Student: The target is the stress responsive A B barrel domain from Fusarium.

Target sequence: MSQPIYRVTLFKIPREEDQQKVLDIYNSMPPRVLKGRRPYVRLVTVGKPKPDQRAQGFTVAAVSRFDTPDDMAFYDNECPCHAELKTFAKSVHEGMVMVYFDNELLSI

Starting binder: LVEAYKAEERRILVQAQITVQRIFDTQDILKQVPGGSKRAARLERILDPLSDRLERLLEEPQRVKAKREAAEAALNQ

Modelled complex:
Amino acid sequence: MSQPIYRVTLFKIPREEDQQKVLDIYNSMPPRVLKGRRPYVRLVTVGKPKPDQRAQGFTVAAVSRFDTPDDMAFYDNECPCHAELKTFAKSVHEGMVMVYFDNELLSI
Amino acid sequence: LVEAYKAEERRILVQAQITVQRIFDTQDILKQVPGGSKRAARLERILDPLSDRLERLLEEPQRVKAKREAAEAALNQ
């Protein structure tokens, strides 16, 4: 059984109203990101980075978790809810970072 | 009025998130129960009502959002 996939997405969105709209889209996502009738994105959380010079100008941060690579592929390629988010974010951001990774923390 | 609609929108979204978590919790239990068992069948039957509830909760935010936006427009006149 594969390890869960964690995904971190950061946006540089200069206008505060646009930042809030991205947050609103993310807040609506947990019940809307479905395969058929079932949710498939285990974790969706979002926030605005606190003031800190190490934040490097990023203004929205999101973390998500997928049980399988197929779930993340569906999120990227087939999910209408995520397509809506990507379209809006692309229209307002001046840069983004996305990384995804297996959890390497040793635990039981 | 606008604040009341915002509060209602938040309540609906919270209930939707709780419902999503209940679906995931049920699915996690199913992974640990022998396939074809009576317990597995009972757990699978719980998933349909949870999915029904999620669908209803998705329908309500659109109506509440429309009412909030109308109230906001009225305040700006």
């Amino acid at each position: 059984m594969s390890q869960p996939i964690y995904r971190v997405t950061l946006f540089k969105i200069p206008r505060e109203e646009d930042q809030q709209k991205v947050l609103d889209i993310y807040n609506s996502m947990p019940p809307r990101v479905l395969k058929g009738r079932r949710p498939y994105v285990r974790l969706v959380t979002v926030g605005k980075p606190k003031p800190d010079q190490r934040a490097q100008g990023f203004t929205v941060a999101a973390v998500s978790r997928f049980d399988t690579p197929d779930d993340m592929a569906f999120y990227d390629n087939e999910c209408p809810c995520h397509a809506e988010l990507k379209t809006f974010a692309k229209s307002v951001h001046e840069g983004m970072v996305m990384v995804y990774f297996d959890n390497e923390l040793l635990s039981i | 009025l606008v604040e009341a609609y915002k509060a209602e929108e938040r309540r609906i979204l919270v209930q939707a998130q709780i419902t999503v978590q209940r679906i995931f919790d049920t699915q996690d239990i199913l992974k640990q129960v022998p396939g074809g068992s009576k317990r597995a069948a009972r757990l699978e039957r719980i998933l349909d009502p949870l999915s029904d509830r999620l669908e209803r909760l998705l329908e309500e935010p659109q109506r509440v959002k429309a009412k909030r936006e109308a109230a906001e427009a009225a305040l700006n006149q």

All structures and outcomes here are computed, with no laboratory measurement behind them.

Ala16, on the binder's first helix, rests against target Pro31. Does p.Ala16Ile improve predicted binding?

Tutor: No, it makes it worse, leaving no reliable pose. A bulky, branched side chain may not fit where alanine does.

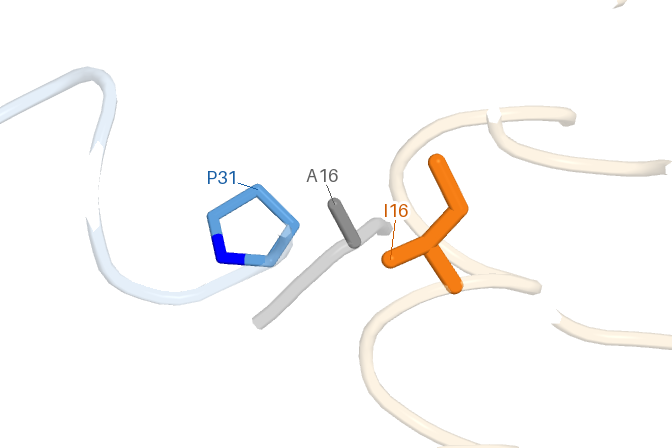
Close-up of p.Ala16Ile by target Pro31, with the old side chain gray, the new one orange and target residues blue. Only one of the repeated predictions is pictured each time, with dashes for its possible hydrogen bonds; the text counts only contacts that most of the models share.

Student: Glu60, on the second helix, has no steady target contact. Is p.Glu60Arg likely to strengthen binding?

Tutor: No, it is predicted to be neutral. Arginine finds no partner either, so charge here seems unimportant.

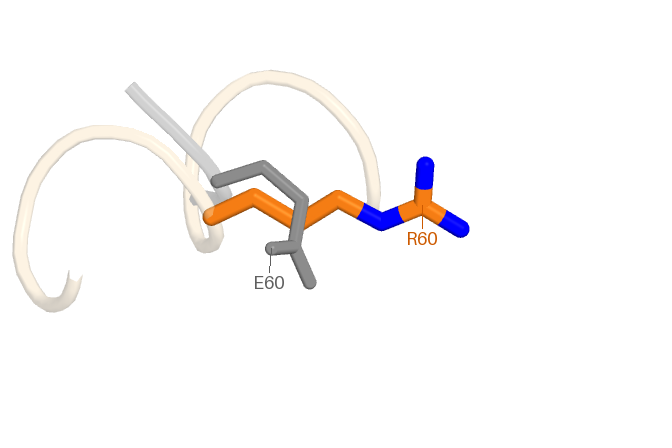
Close-up of p.Glu60Arg, with no target residue near enough to draw.

Student: Ala16 meets target Pro31, and Leu47 lies against target Arg38. Is the p.Ala16Leu + p.Leu47Asp variant a stronger predicted binder?

Tutor: No, weaker, without a dependable pose. Crowding at 16 would fit again, though losing leucine's packing at 47 could also matter.

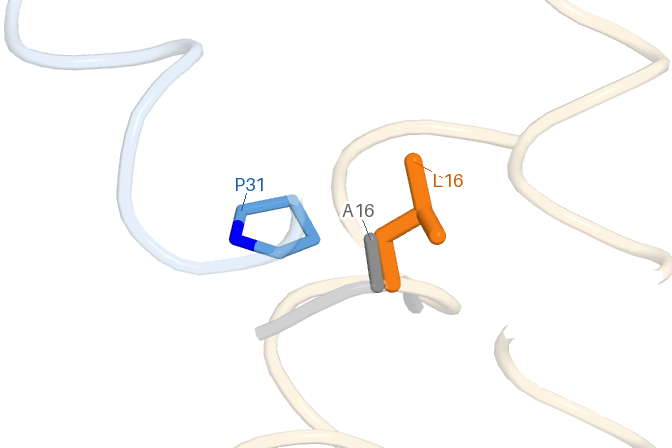
Close-up of p.Ala16Leu by target Pro31.

Student: Leu13 grazes target Asn27 and Ser28, Gln27 grazes target Arg38, and Leu58 contacts target Pro31 and Arg32. Would you expect p.Leu13Gln + p.Gln27Met + p.Leu58Tyr to help engagement?

Tutor: Yes, it should help, and this becomes the template. Gln13 settles against target Asn27, Met27 against Arg38, and Tyr58 keeps leucine's partners. Closer packing may explain the gain, but no substitution can be credited alone.

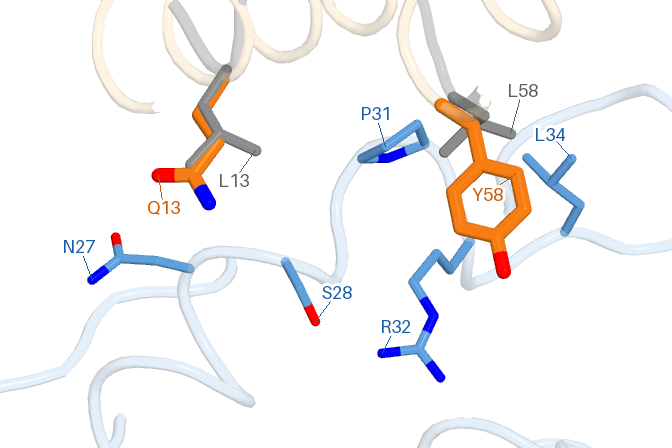
Close-up of p.Leu58Tyr + p.Leu13Gln near target Asn27, Ser28, Pro31 and Arg32.

Student: Met27 now leans on target Arg38. Does the reversal, p.Met27Gln, improve predicted binding?

Tutor: No, it's roughly neutral, so Met27 stays. Glutamine only brushes Arg38, and binder Leu47 loses that contact. The earlier gain therefore probably owes more to positions 13 or 58.

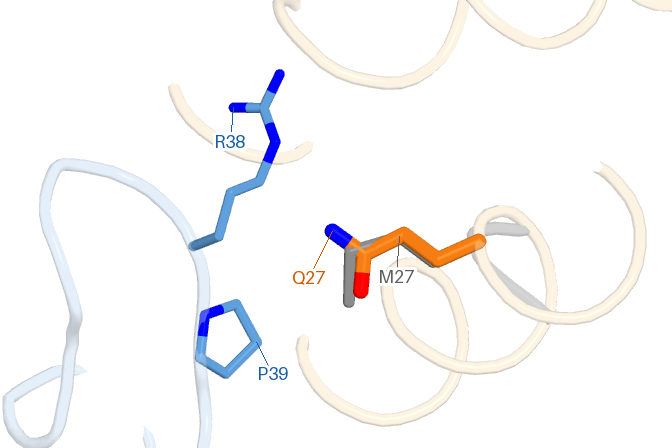
Close-up of p.Met27Gln by target Arg38 and Pro39.

Student: Leu1 has no stable target contact, while Gln17 touches target Pro30. Is p.Leu1Ser + p.Gln17Arg likely to strengthen binding?

Tutor: Yes, the prediction improves, and both join the template. Ser1 stays free, Arg17 still covers Pro30, and binder Lys31 gains a salt bridge to target Asp67. That bridge may contribute, but which substitution matters is unresolved.

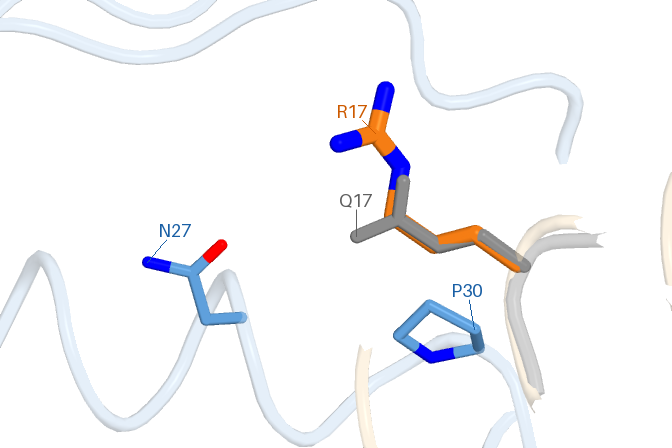
Close-up of p.Gln17Arg near target Asn27 and Pro30.

Student: Gln13, Leu47 and Leu54 touch target Asn27, Arg38 and Pro31, respectively. Is p.Gln13Ile + p.Leu47Phe + p.Leu54Val a stronger predicted binder than the template?

Tutor: No, weaker. Phe47 and Val54 keep those partners, but Ile13 hardly reaches Asn27. Target Arg38 gains binder Glu44 while losing Met27, its salt bridge with Asp48 and its hydrogen bond with Ser51. That rearrangement may be the cost.

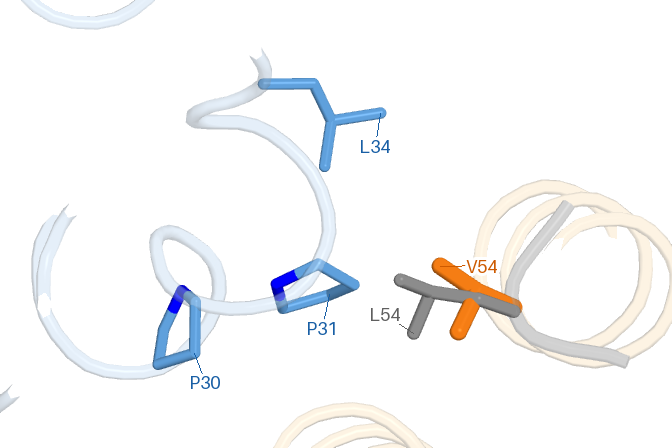
Close-up of p.Leu54Val near target Pro30, Pro31 and Leu34.

Student: Pro61, in the second helix, makes no lasting target contact. Would you expect p.Pro61Phe to help engagement?

Tutor: Yes, it should, and Phe61 enters the template. It makes no steady contact either, so contacts don't explain this. Proline lacks the backbone NH that helices use for hydrogen bonding, so replacing it may steady the helix.

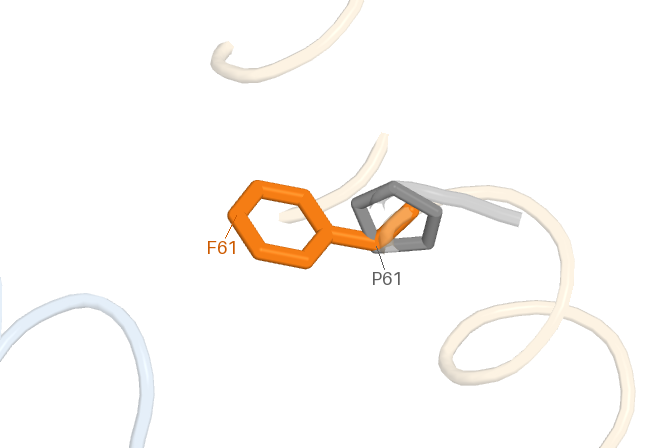
Close-up of p.Pro61Phe, with no target residue within drawing range.

Student: Phe24 spans target Pro39, Tyr40, Val41 and Arg42, and Glu55 forms a salt bridge with target Arg37. Does p.Phe24Met + p.Glu55Trp improve predicted binding?

Tutor: No, it makes it far worse. Met24 misses Val41, and Trp55 finds no partner. Binder Asp48 and Ser51 also lose bonds to Arg37. Both the ring's coverage and the charge pairing plausibly matter.

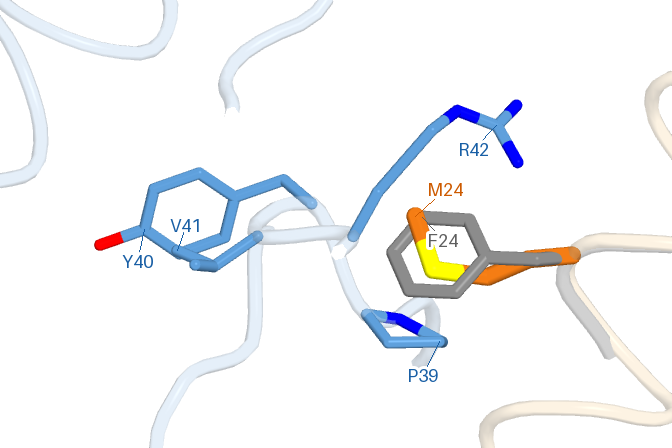
Close-up of p.Phe24Met by target Pro39 through Arg42.

Student: Ser51 hydrogen-bonds to target Arg38 and the backbone of Arg37. Is p.Ser51Asp likely to strengthen binding?

Tutor: No, it probably weakens it. Asp51 forms a salt bridge with Arg38 but gives up Arg37, and binder Met27 and Leu47 slip off Arg38. Serine's hydroxyl can donate a hydrogen bond, which charged aspartate cannot, so opposite charge alone seems a poor replacement.

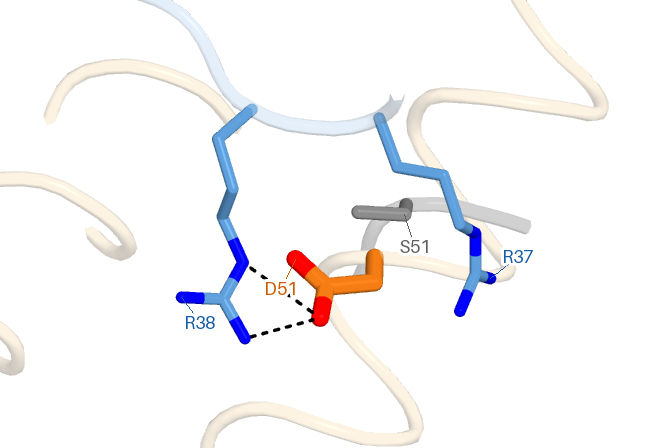
Close-up of p.Ser51Asp by target Arg37 and Arg38.

Student: Phe24 covers target Pro39 through Arg42, and Met27 contacts target Arg38. Is p.Phe24Tyr + p.Met27Asp a stronger predicted binder?

Tutor: No, much weaker. Tyr24 adds hydrogen bonds to the target backbone, but Asp27 scarcely reaches Arg38, and binder Asp48 loses its bridge there. A short acid may unsettle that region, though this pair can't separate the causes.

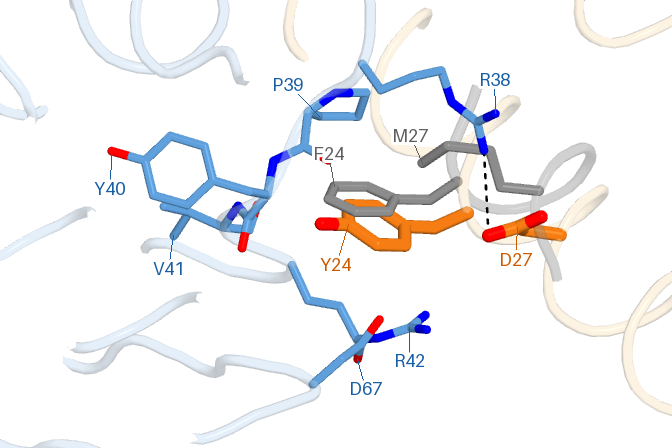
Close-up of p.Phe24Tyr + p.Met27Asp near target Arg38 through Arg42 and Asp67.

Student: Lys31 pairs with target Asp67 close to Arg42, Leu54 touches target Pro31, and Glu55 pairs with target Arg37. Would you expect p.Lys31Glu + p.Leu54Gln + p.Glu55Lys to help engagement?

Tutor: No, it should hinder it. Glu31 has no steady partner, Gln54 shifts to target Leu34 and the Pro30 backbone, and Lys55 lies against the like-charged Arg37. The lost salt bridges are a plausible cause.

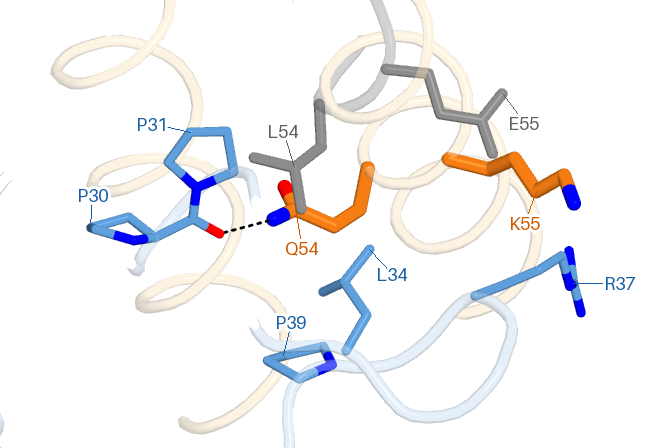
Close-up of p.Leu54Gln + p.Glu55Lys near target Pro30, Pro31, Leu34 and Arg37.

Student: Gln13 touches target Asn27, and Ser51 bonds to target Arg37 and Arg38. Does p.Gln13Ser + p.Ser51Arg improve predicted binding?

Tutor: No, it's about even, so the template stands. Ser13 hydrogen-bonds to the Asn27 backbone, Arg51 only skims Arg37, and binder Leu54 gains target Leu34 and Pro39. Gains may offset losses, so Ser51's bonds don't look indispensable.

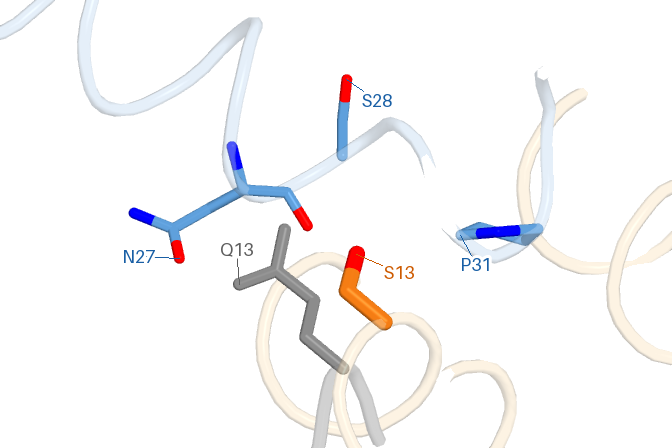
Close-up of p.Gln13Ser near target Asn27, Ser28 and Pro31.

Student: Phe24 lies across target Pro39 through Arg42, and Tyr58 against target Pro31 and Arg32. Is p.Phe24Tyr + p.Tyr58Glu likely to strengthen binding?

Tutor: No, probably neutral, and neither is kept. Both retain their partners, and Tyr24 hydrogen-bonds to the backbone of target Tyr40 and Val41. Tyrosine seems tolerated, which points toward Asp27 in the earlier large drop.

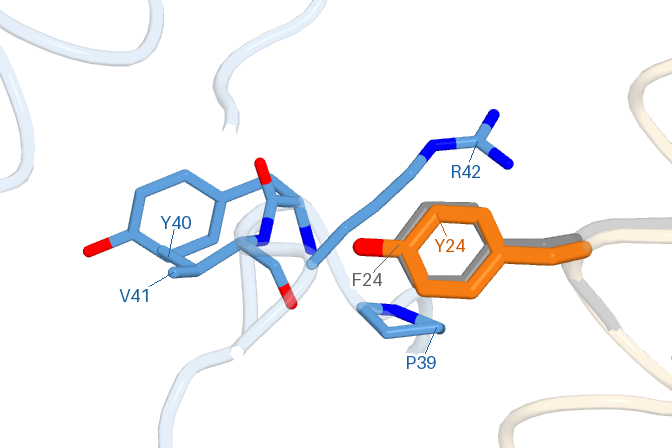
Close-up of p.Phe24Tyr by target Pro39 through Arg42.

Student: Phe24 covers that same stretch, and Leu47 meets target Arg38. Is p.Phe24Glu + p.Leu47Tyr a stronger predicted binder?

Tutor: No, far weaker, with no trustworthy pose. Glutamate probably can't replace a broad nonpolar ring, even near target Arg42, although Tyr47 may share the blame.

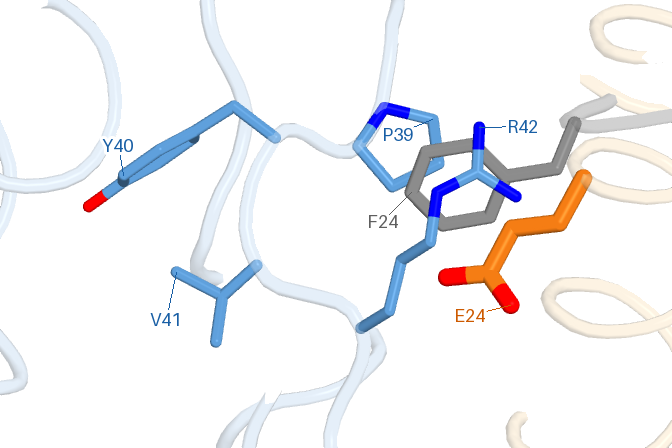
Close-up of p.Phe24Glu by target Pro39 through Arg42.

Student: Alongside Phe24's patch, Asp28 pairs with target Arg42, while Glu55 pairs with target Arg37. Would you expect p.Phe24Ser + p.Asp28Ser + p.Glu55Met to help engagement?

Tutor: No, it should hinder it greatly. The pose shifts, Ser24 loses contact, Ser28 just grazes target Arg65, and Met55 touches Arg37 without a charge to offer. Removing the ring and both acids likely leaves too little anchoring.

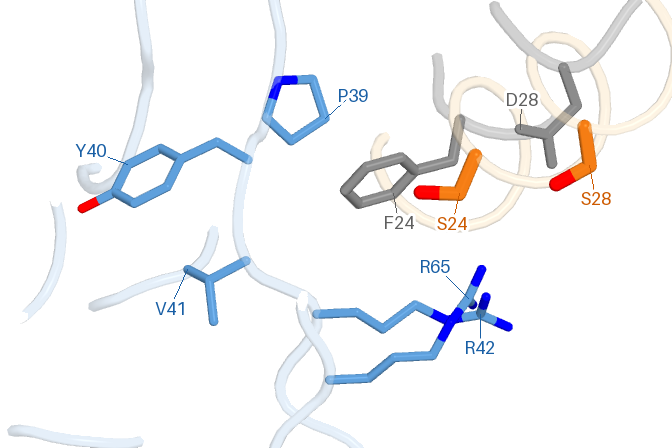
Close-up of p.Phe24Ser + p.Asp28Ser near target Pro39 through Arg42 and Arg65.

Student: Arg17 touches target Pro30, Ile23 touches target Pro39, and Phe24 spans Pro39 through Arg42. Does p.Arg17Pro + p.Ile23Glu + p.Phe24Leu improve predicted binding?

Tutor: No, it makes it worse. Pro17 and Glu23 keep those contacts, and Glu23 adds a salt bridge to target Arg38, but Leu24 misses Val41. Reduced coverage and a proline within the helix may outweigh the new bridge.

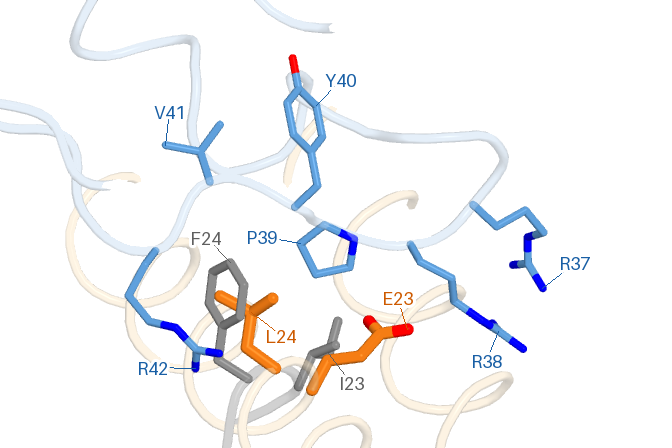
Close-up of p.Phe24Leu + p.Ile23Glu near target Arg37 through Arg42.

Student: Phe24 and Asp28 both engage target Arg42, and the ring also covers Pro39 through Val41. Is p.Phe24Val + p.Asp28Asn likely to strengthen binding?

Tutor: No, it probably weakens it sharply. Val24 reaches only Arg42, and Asn28 has no steady contact. Valine seems too short, and asparagine lacks the charge for the bridge.

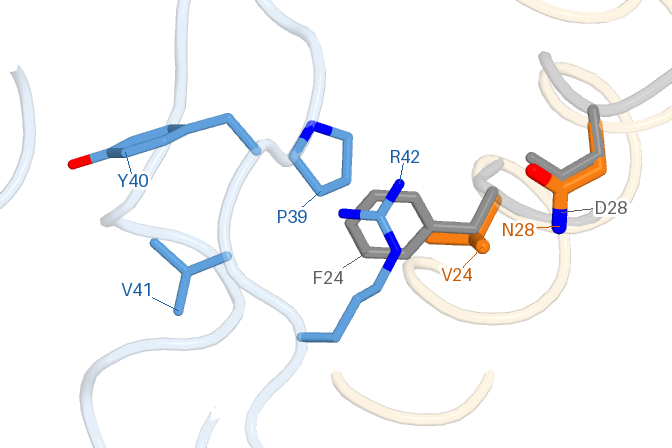
Close-up of p.Phe24Val + p.Asp28Asn by target Pro39 through Arg42.

Student: Which design is best overall, and what does this target want?

Tutor: The template carrying p.Leu1Ser + p.Leu13Gln + p.Gln17Arg + p.Gln27Met + p.Leu58Tyr + p.Pro61Phe is predicted to bind far better than the start, with a confident interface.

Final binder: SVEAYKAEERRIQVQARITVQRIFDTMDILKQVPGGSKRAARLERILDPLSDRLERLYEEFQRVKAKREAAEAALNQ

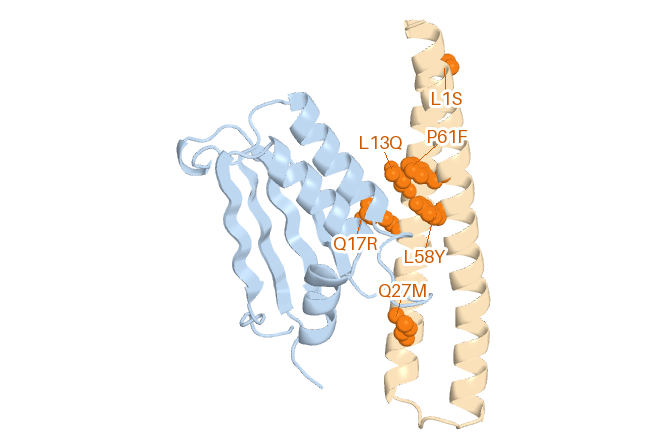
The final complex, with the target pale blue, the binder pale orange and side chains that differ from the start as orange spheres.

Tutor: The predictions favor an aromatic ring at binder position 24, across target Pro39 through Arg42, though that position never changes alone. Around target Pro30 and Pro31 they favor a small Ala16, with packing from Arg17, Val20, Leu54 and Tyr58. Polar residues suit position 13, and 27 accepts methionine or glutamine.

They also favor complementary charges: binder Asp48, Asp52 and Glu55 around target Arg37 and Arg38, binder Asp28 at target Arg42, and binder Lys31 at target Asp67. Serine suits 51, and phenylalanine beats proline at 61, away from the interface.

They argue against bulk at 16, nonaromatic residues at 24, stripping those salt bridges, and adding aspartate at 51, or probably 27, just because an arginine is nearby.